# Fitting a minibinder to a colicin D immunity domain

The starting design is a helical minibinder of 78 residues, set against a colicin D immunity protein domain-containing protein from Mycolicibacterium. All structures and outcomes here are computed predictions that no experiment has checked.

Target: MIDHEKRLPDIFVYTDLIDRFIENSITASEFESAFLRAIKQEQRILGNPVYPILQELFEDTDAYVSDPSLRTEPEDLDDEQLRACARRARQALREVGYL

Starting design: MSEEERRRLEELVERAAMALIDKFGELPRPVREVLRPYREGKSPEETLRELIRLLEYGDENPEFRRFMEKQELRRRAR

Backbone model:
Amino acid sequence: MIDHEKRLPDIFVYTDLIDRFIENSITASEFESAFLRAIKQEQRILGNPVYPILQELFEDTDAYVSDPSLRTEPEDLDDEQLRACARRARQALREVGYL
Amino acid sequence: MSEEERRRLEELVERAAMALIDKFGELPRPVREVLRPYREGKSPEETLRELIRLLEYGDENPEFRRFMEKQELRRRAR
Repeated sequence: MIDHEKRLPDIFVYTDLIDRFIENSITASEFESAFLRAIKQEQRILGNPVYPILQELFEDTDAYVSDPSLRTEPEDLDDEQLRACARRARQALREVGYL
Repeated sequence: MSEEERRRLEELVERAAMALIDKFGELPRPVREVLRPYREGKSPEETLRELIRLLEYGDENPEFRRFMEKQELRRRAR
């Protein structure tokens, strides 16, 4: 049974970055730096279902390579592939009750 | 398994993943491969067992061994 009364942590720091990147208010490189830093500085236990969503985006962001000449692996992401990851994360966050 | 027990195990998965990020600055590929099924619904208990096994017997995983060798070289290179 899904418990709809479970309190969701405030994750504005993450949703703000995601929204700005999707809207082209910050570049993919700026998103990468800020998002990875925010995750690495996180001190809370965010819990499910929020944490797995952000953890997946962390892995995606860590696979981003801004310099096309350095994208040598199939898993490396370009700007638009990372933006697609951010959109998927945003949709997943919406489905669990954010926005 | 009780909902409370499940929540405690889920918190341990999160804590383990965050500790690995803190230690290495990233999630090594073998760790990411353990976490992907968890995001898709695999139990937190089995996920923790696999994470623990990877950390205790990482020498038997070639990707994890290579990752650890790379981390050691980075520490030496300054």

The binder's first helix lies along the target's loop from I45 to N48 and across its I39, Y51 and F58. The second helix presents arginines to the target's acidic E56, E59 and E75. Like charges meet where binder R7 nears target K6 and binder E26 nears target D62. This design is the initial running best.

1. How is binding affected by L35I and R39E? Binder L35 grazes target Q55 and E59, while R39 rests on target P52, hydrogen-bonds to Q55 and forms salt bridges with E56 and E59. Predicted binding suffers badly. No reliable pose emerges, plausibly because the new glutamate faces two acids, though L35I may contribute.

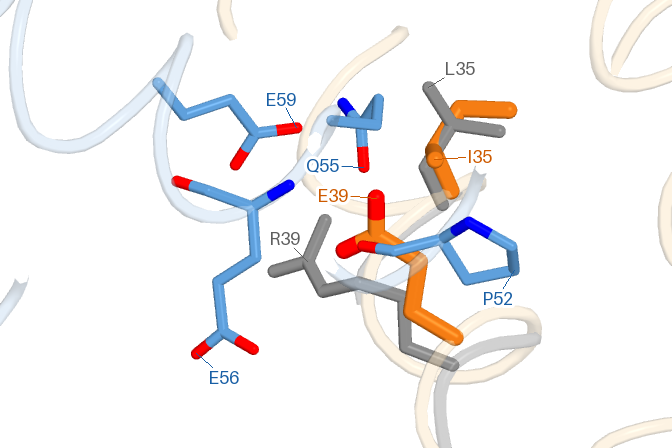
R39E and L35I beside target P52, Q55, E56 and E59, with old side chains gray, new ones orange and target residues blue. Throughout, dashed lines are the polar contacts of just the one model drawn; a bond that most other predictions lack is treated as absent in the text.

2. Does F67Y, at a fourth-helix position with no lasting target contact, strengthen binding? Yes, predicted binding improves, and this mutant becomes the running best. Tyrosine adds a hydroxyl but finds no steady partner either, so the contacts don't explain the gain.

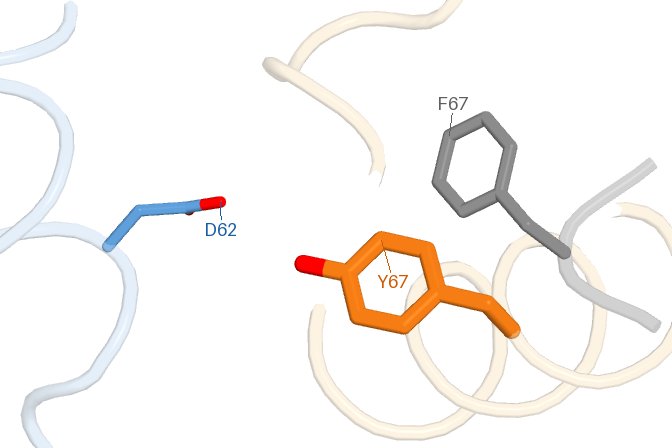
F67Y shown with target D62.

3. What do E10Q and R78Q do to affinity, when binder E10 leans on target N48 and R78 has no regular partner? They sharply lower predicted affinity. The mutant has no dependable pose, so it is unclear which lost charge matters.

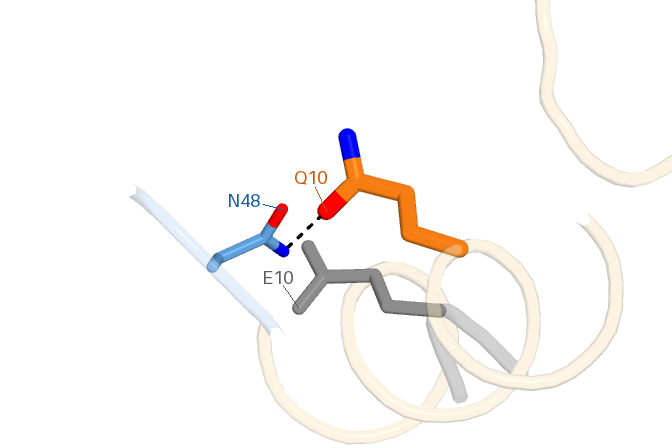
E10Q shown with target N48.

4. Would you expect E14Q and E26G to destabilise the complex? Binder E14 hydrogen-bonds to the backbone of target L46 and G47, and loop residue E26 sits near target D62. No, the complex is likely stabilised, and both mutations carry forward. Q14 keeps those bonds and adds one to target R44's backbone. Binder Y67 and the L27 backbone now bond to target D62, and binder R66 pairs with target E73. Glycine may help by removing repulsion, but neither mutation is tested alone.

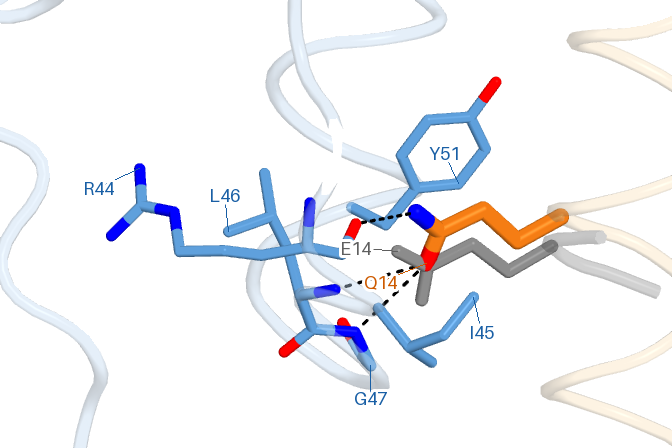
E14Q beside target R44, I45, L46, G47 and Y51.

5. If Q14K, replacing the glutamine that holds the target's loop, were the only difference from the running best, would binding stay the same? No, it is predicted to fall steeply. Lysine bonds to the backbone of target E42 instead, and binder E10, R15 and A17 lose their packing. Lysine is longer and cannot accept hydrogen bonds, which probably makes it a poor match for this loop.

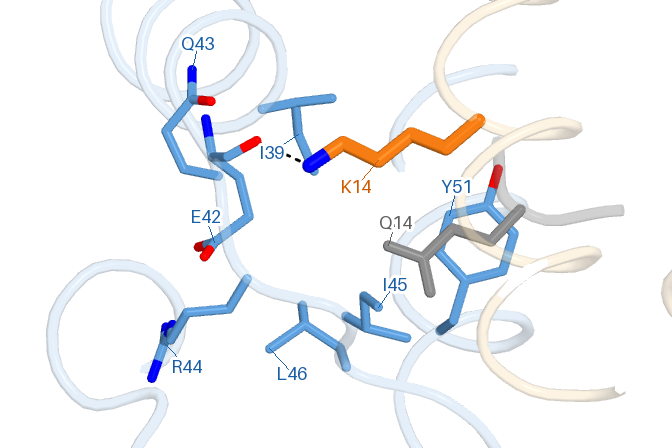
Q14K among target E42, R44, I45, L46 and Y51.

6. How is binding affected by Q14F, at the same loop contact, and R29K, at a salt bridge to target E75? Very negatively, the model predicts. F14 lies against target I39 and Y51 without hydrogen bonds, and K29 hardly reaches target E75. Either polar loss could be responsible.

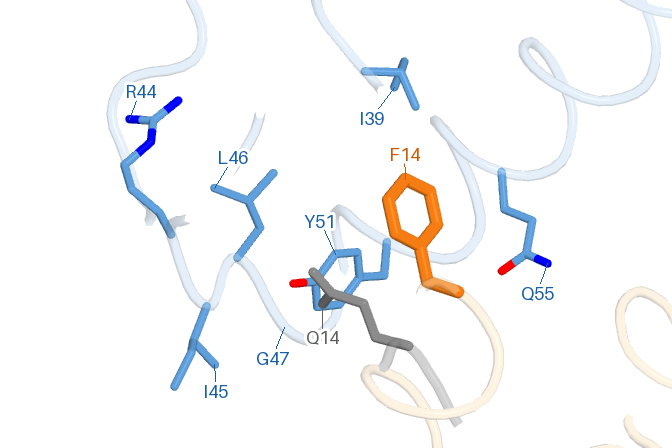
Q14F with target I39, Y51 and the loop from R44 to G47.

7. Does R66P, replacing the arginine paired with target E73, strengthen binding? No, predicted binding gets weaker. That salt bridge goes, as do links from binder Q71 to target D62 and binder R78 to target E32. Besides removing a charge, proline may distort the fourth helix.

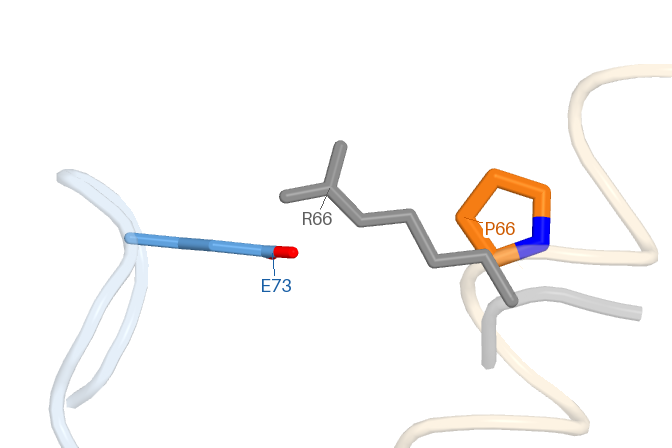
R66P shown with target E73.

8. What do E10Q and R39T do to affinity? Binder E10 hydrogen-bonds to target N48, and R39 bridges target E56 and E59. Computed affinity drops a long way. Q10 only brushes target N48, and T39 touches only target P52. Short, neutral threonine cannot replace the salt bridges, a likely cost, although E10Q also appears in mutant 3.

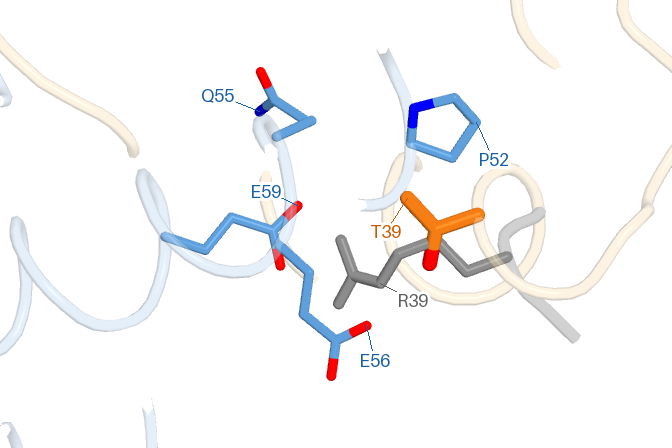
R39T beside target P52, Q55, E56 and E59.

9. Would you expect R7E and Q14M to destabilise the complex? Binder R7 has no steady partner, while Q14 bonds to the target's loop. Yes, the complex is likely much less stable. M14 still covers target I45 and Y51, but the backbone bonds vanish, suggesting that similar size cannot substitute for a polar tip.

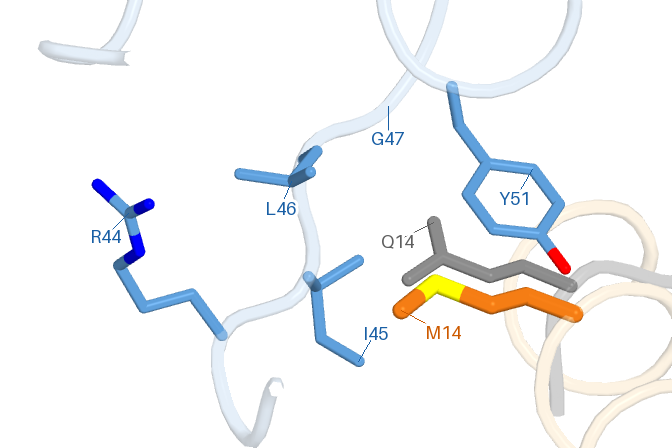
Q14M beside target R44, I45, L46, G47 and Y51.

10. If E11L and Q14M, both at positions touching target I45, were the only differences, would binding stay the same? No, modelled binding decreases greatly. L11 keeps its contact, but M14 touches only target Y51. Methionine has now fared poorly with two different companions, which points to position 14.

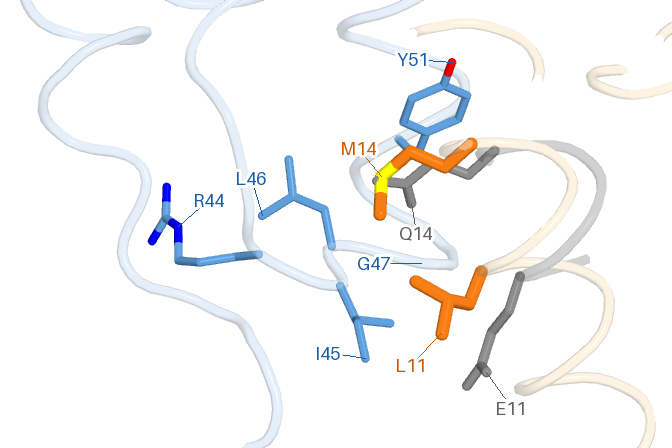
Q14M and E11L with target Y51 and the loop from R44 to G47.

11. How is binding affected by R15K and L73F, when binder R15 rests on target I45 and L73 skims target L70? It isn't, really, according to the prediction, and the running best stays. Both replacements keep much the same contacts, and gains and losses elsewhere may cancel.

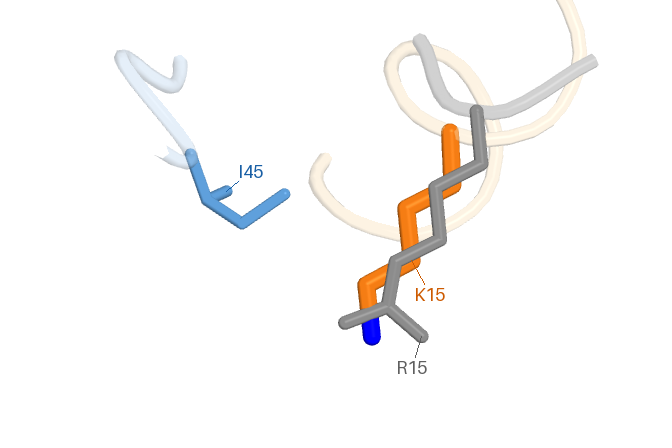
R15K beside target I45.

12. Do Q14V and K70H strengthen binding? Binder Q14 holds the target's loop, and K70 pairs with target D76. No, predicted binding gets far weaker. V14 meets target I45 and Y51 without hydrogen bonds, while H70 trades the salt bridge for packing against target E73. Both losses may count.

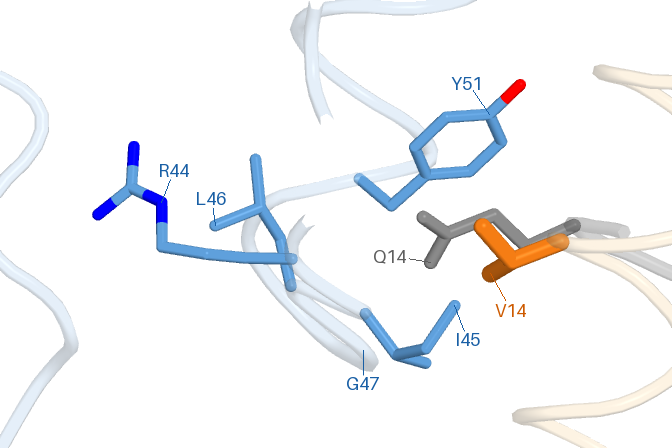
Q14V beside target R44, I45, L46, G47 and Y51.

13. What do A17W and I21W do to affinity? In the first helix, A17 sits against target Y51, and I21 against target K40 and F58. Expected affinity falls sharply. W17 reaches target I39, Y51, Q55 and F58, and W21 adds target L36 and D62, yet binder Q14 loses its bonds to target L46 and G47. The bulky rings probably lever the helix out of place.

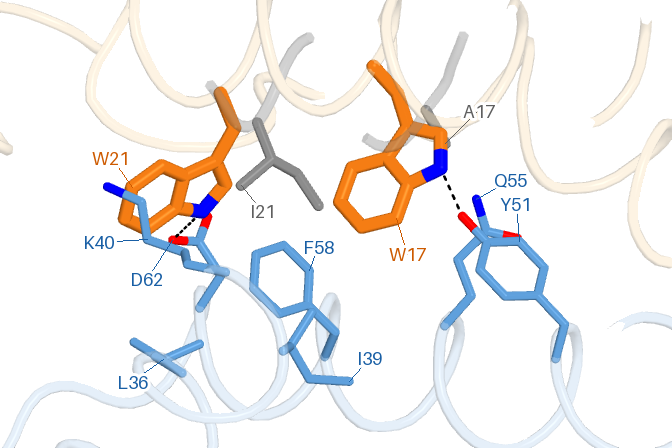
I21W and A17W among target L36, I39, K40, Y51, F58 and D62.

14. Would you expect I21W alone, over target K40 and F58, to destabilise the complex? Yes, the complex is likely destabilised severely. W21 again touches target L36 and hydrogen-bonds to D62, but binder Q14, R15 and A17 all lose contacts. One large ring seems enough to unseat the helix.

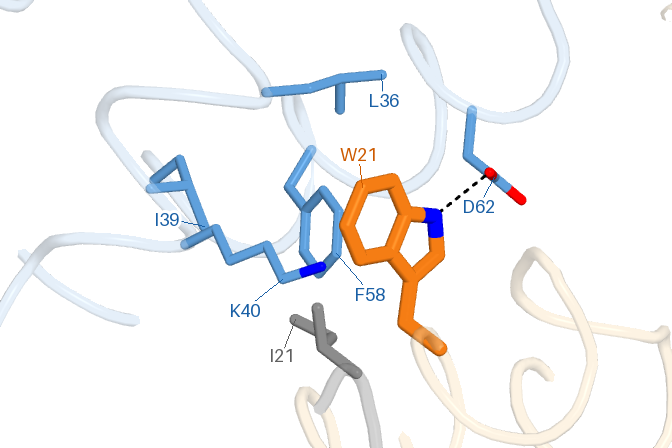
I21W among target L36, I39, K40, F58 and D62.

15. If R7E and L35R were the only differences, would binding stay the same? Binder R7 lacks a lasting contact, and L35 lies on target Q55. No, predicted binding decreases greatly. R35 keeps that contact and gains a salt bridge to target E59, while binder M18 leaves target Y51. These contacts hardly explain so large a drop, and R7E may share the blame.

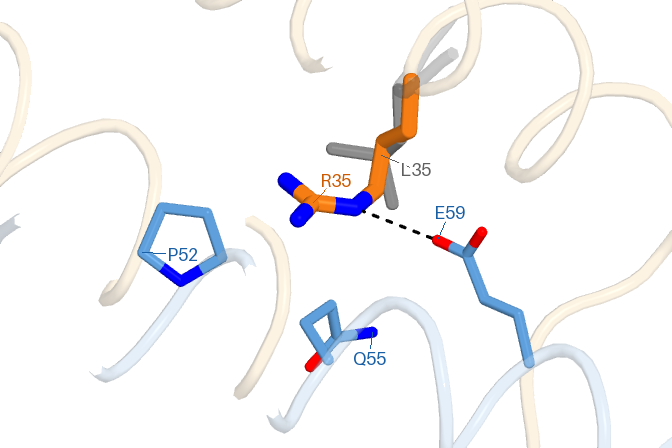
L35R beside target P52, Q55 and E59.

16. How is binding affected by I21M, over target K40 and F58, and R39V, at the bridges to target E56 and E59? Very negatively, in the model. M21 retains only target F58, and V39 touches target P52 and E56 without polar bonds. Lost charge pairing is a likely cause, though first-helix contacts also loosen.

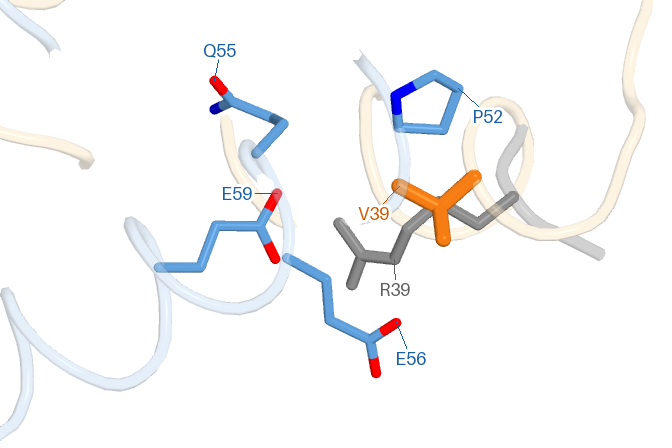
R39V beside target P52, Q55, E56 and E59.

17. Do Q14E and R74K strengthen binding? Binder Q14 holds the target's loop, while R74 pairs with target E32 and bonds to the backbone of target D62 and Y64. Yes, predicted binding strengthens, making this the running best. E14 bonds to the backbone of target L46 and G47 and packs against L46. K74 keeps arginine's partners and adds target V65. Extra packing may help, but the credit cannot be divided.

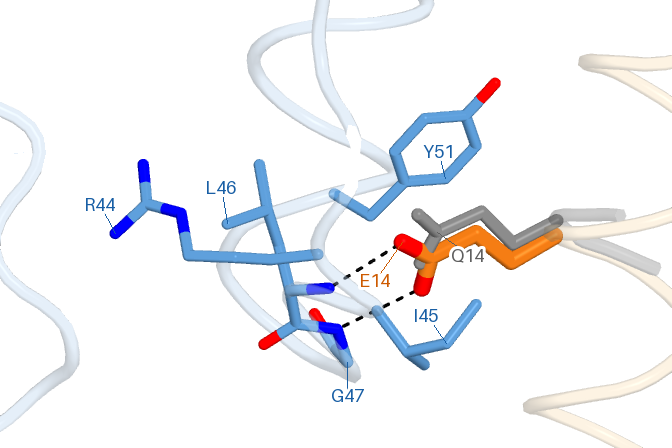
Q14E beside target R44, I45, L46, G47 and Y51.

18. What does L27T do to affinity? This binder loop residue covers target F58, and its backbone bonds to target D62. The mutation lowers predicted affinity. T27 merely brushes target D62, and the pose shifts, moving binder P28 onto target F58 and binder A17 and M18 off target Y51. Threonine is probably too small and polar for this spot.

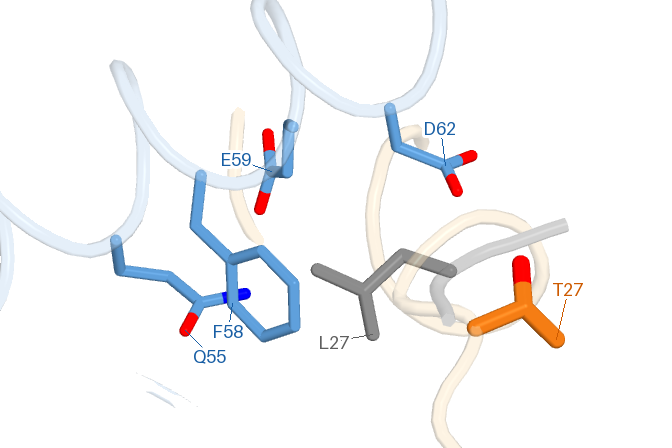
L27T beside target Q55, F58, E59 and D62.

The best design overall is mutant 17, predicted to bind far better than the start. It carries E26G, F67Y and R74K, with position 14 back at glutamate.

Final design: MSEEERRRLEELVERAAMALIDKFGGLPRPVREVLRPYREGKSPEETLRELIRLLEYGDENPEFRRYMEKQELKRRAR

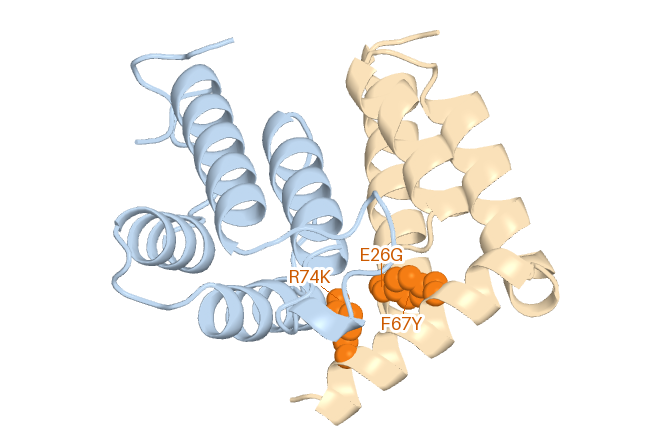
The final complex, with the target pale blue, the binder pale orange and side chains that differ from the start as orange spheres.

Against this target, the predictions favor glutamate or glutamine at binder position 14, bonding to the backbone of target L46 and G47. They also favor keeping binder E10 beside target N48, and a compact hydrophobic set of A17, M18, I21 and L27 over target I39, Y51 and F58.

The target's acids appear to call for well-placed positive charges, especially binder R39 at target E56 and E59, supported by binder R29, R32, R66, K70 and K74. Near target D62, the preferred design has an uncharged G26 and a hydrogen-bonding Y67.

The predictions argue against lysine or hydrophobic residues at binder position 14, tryptophan at 21, threonine at 27 and proline at 66. Replacing R39 also looks costly, though it is only tested alongside other mutations. New local contacts seem a poor trade when they loosen the first helix's hold on the target's loop.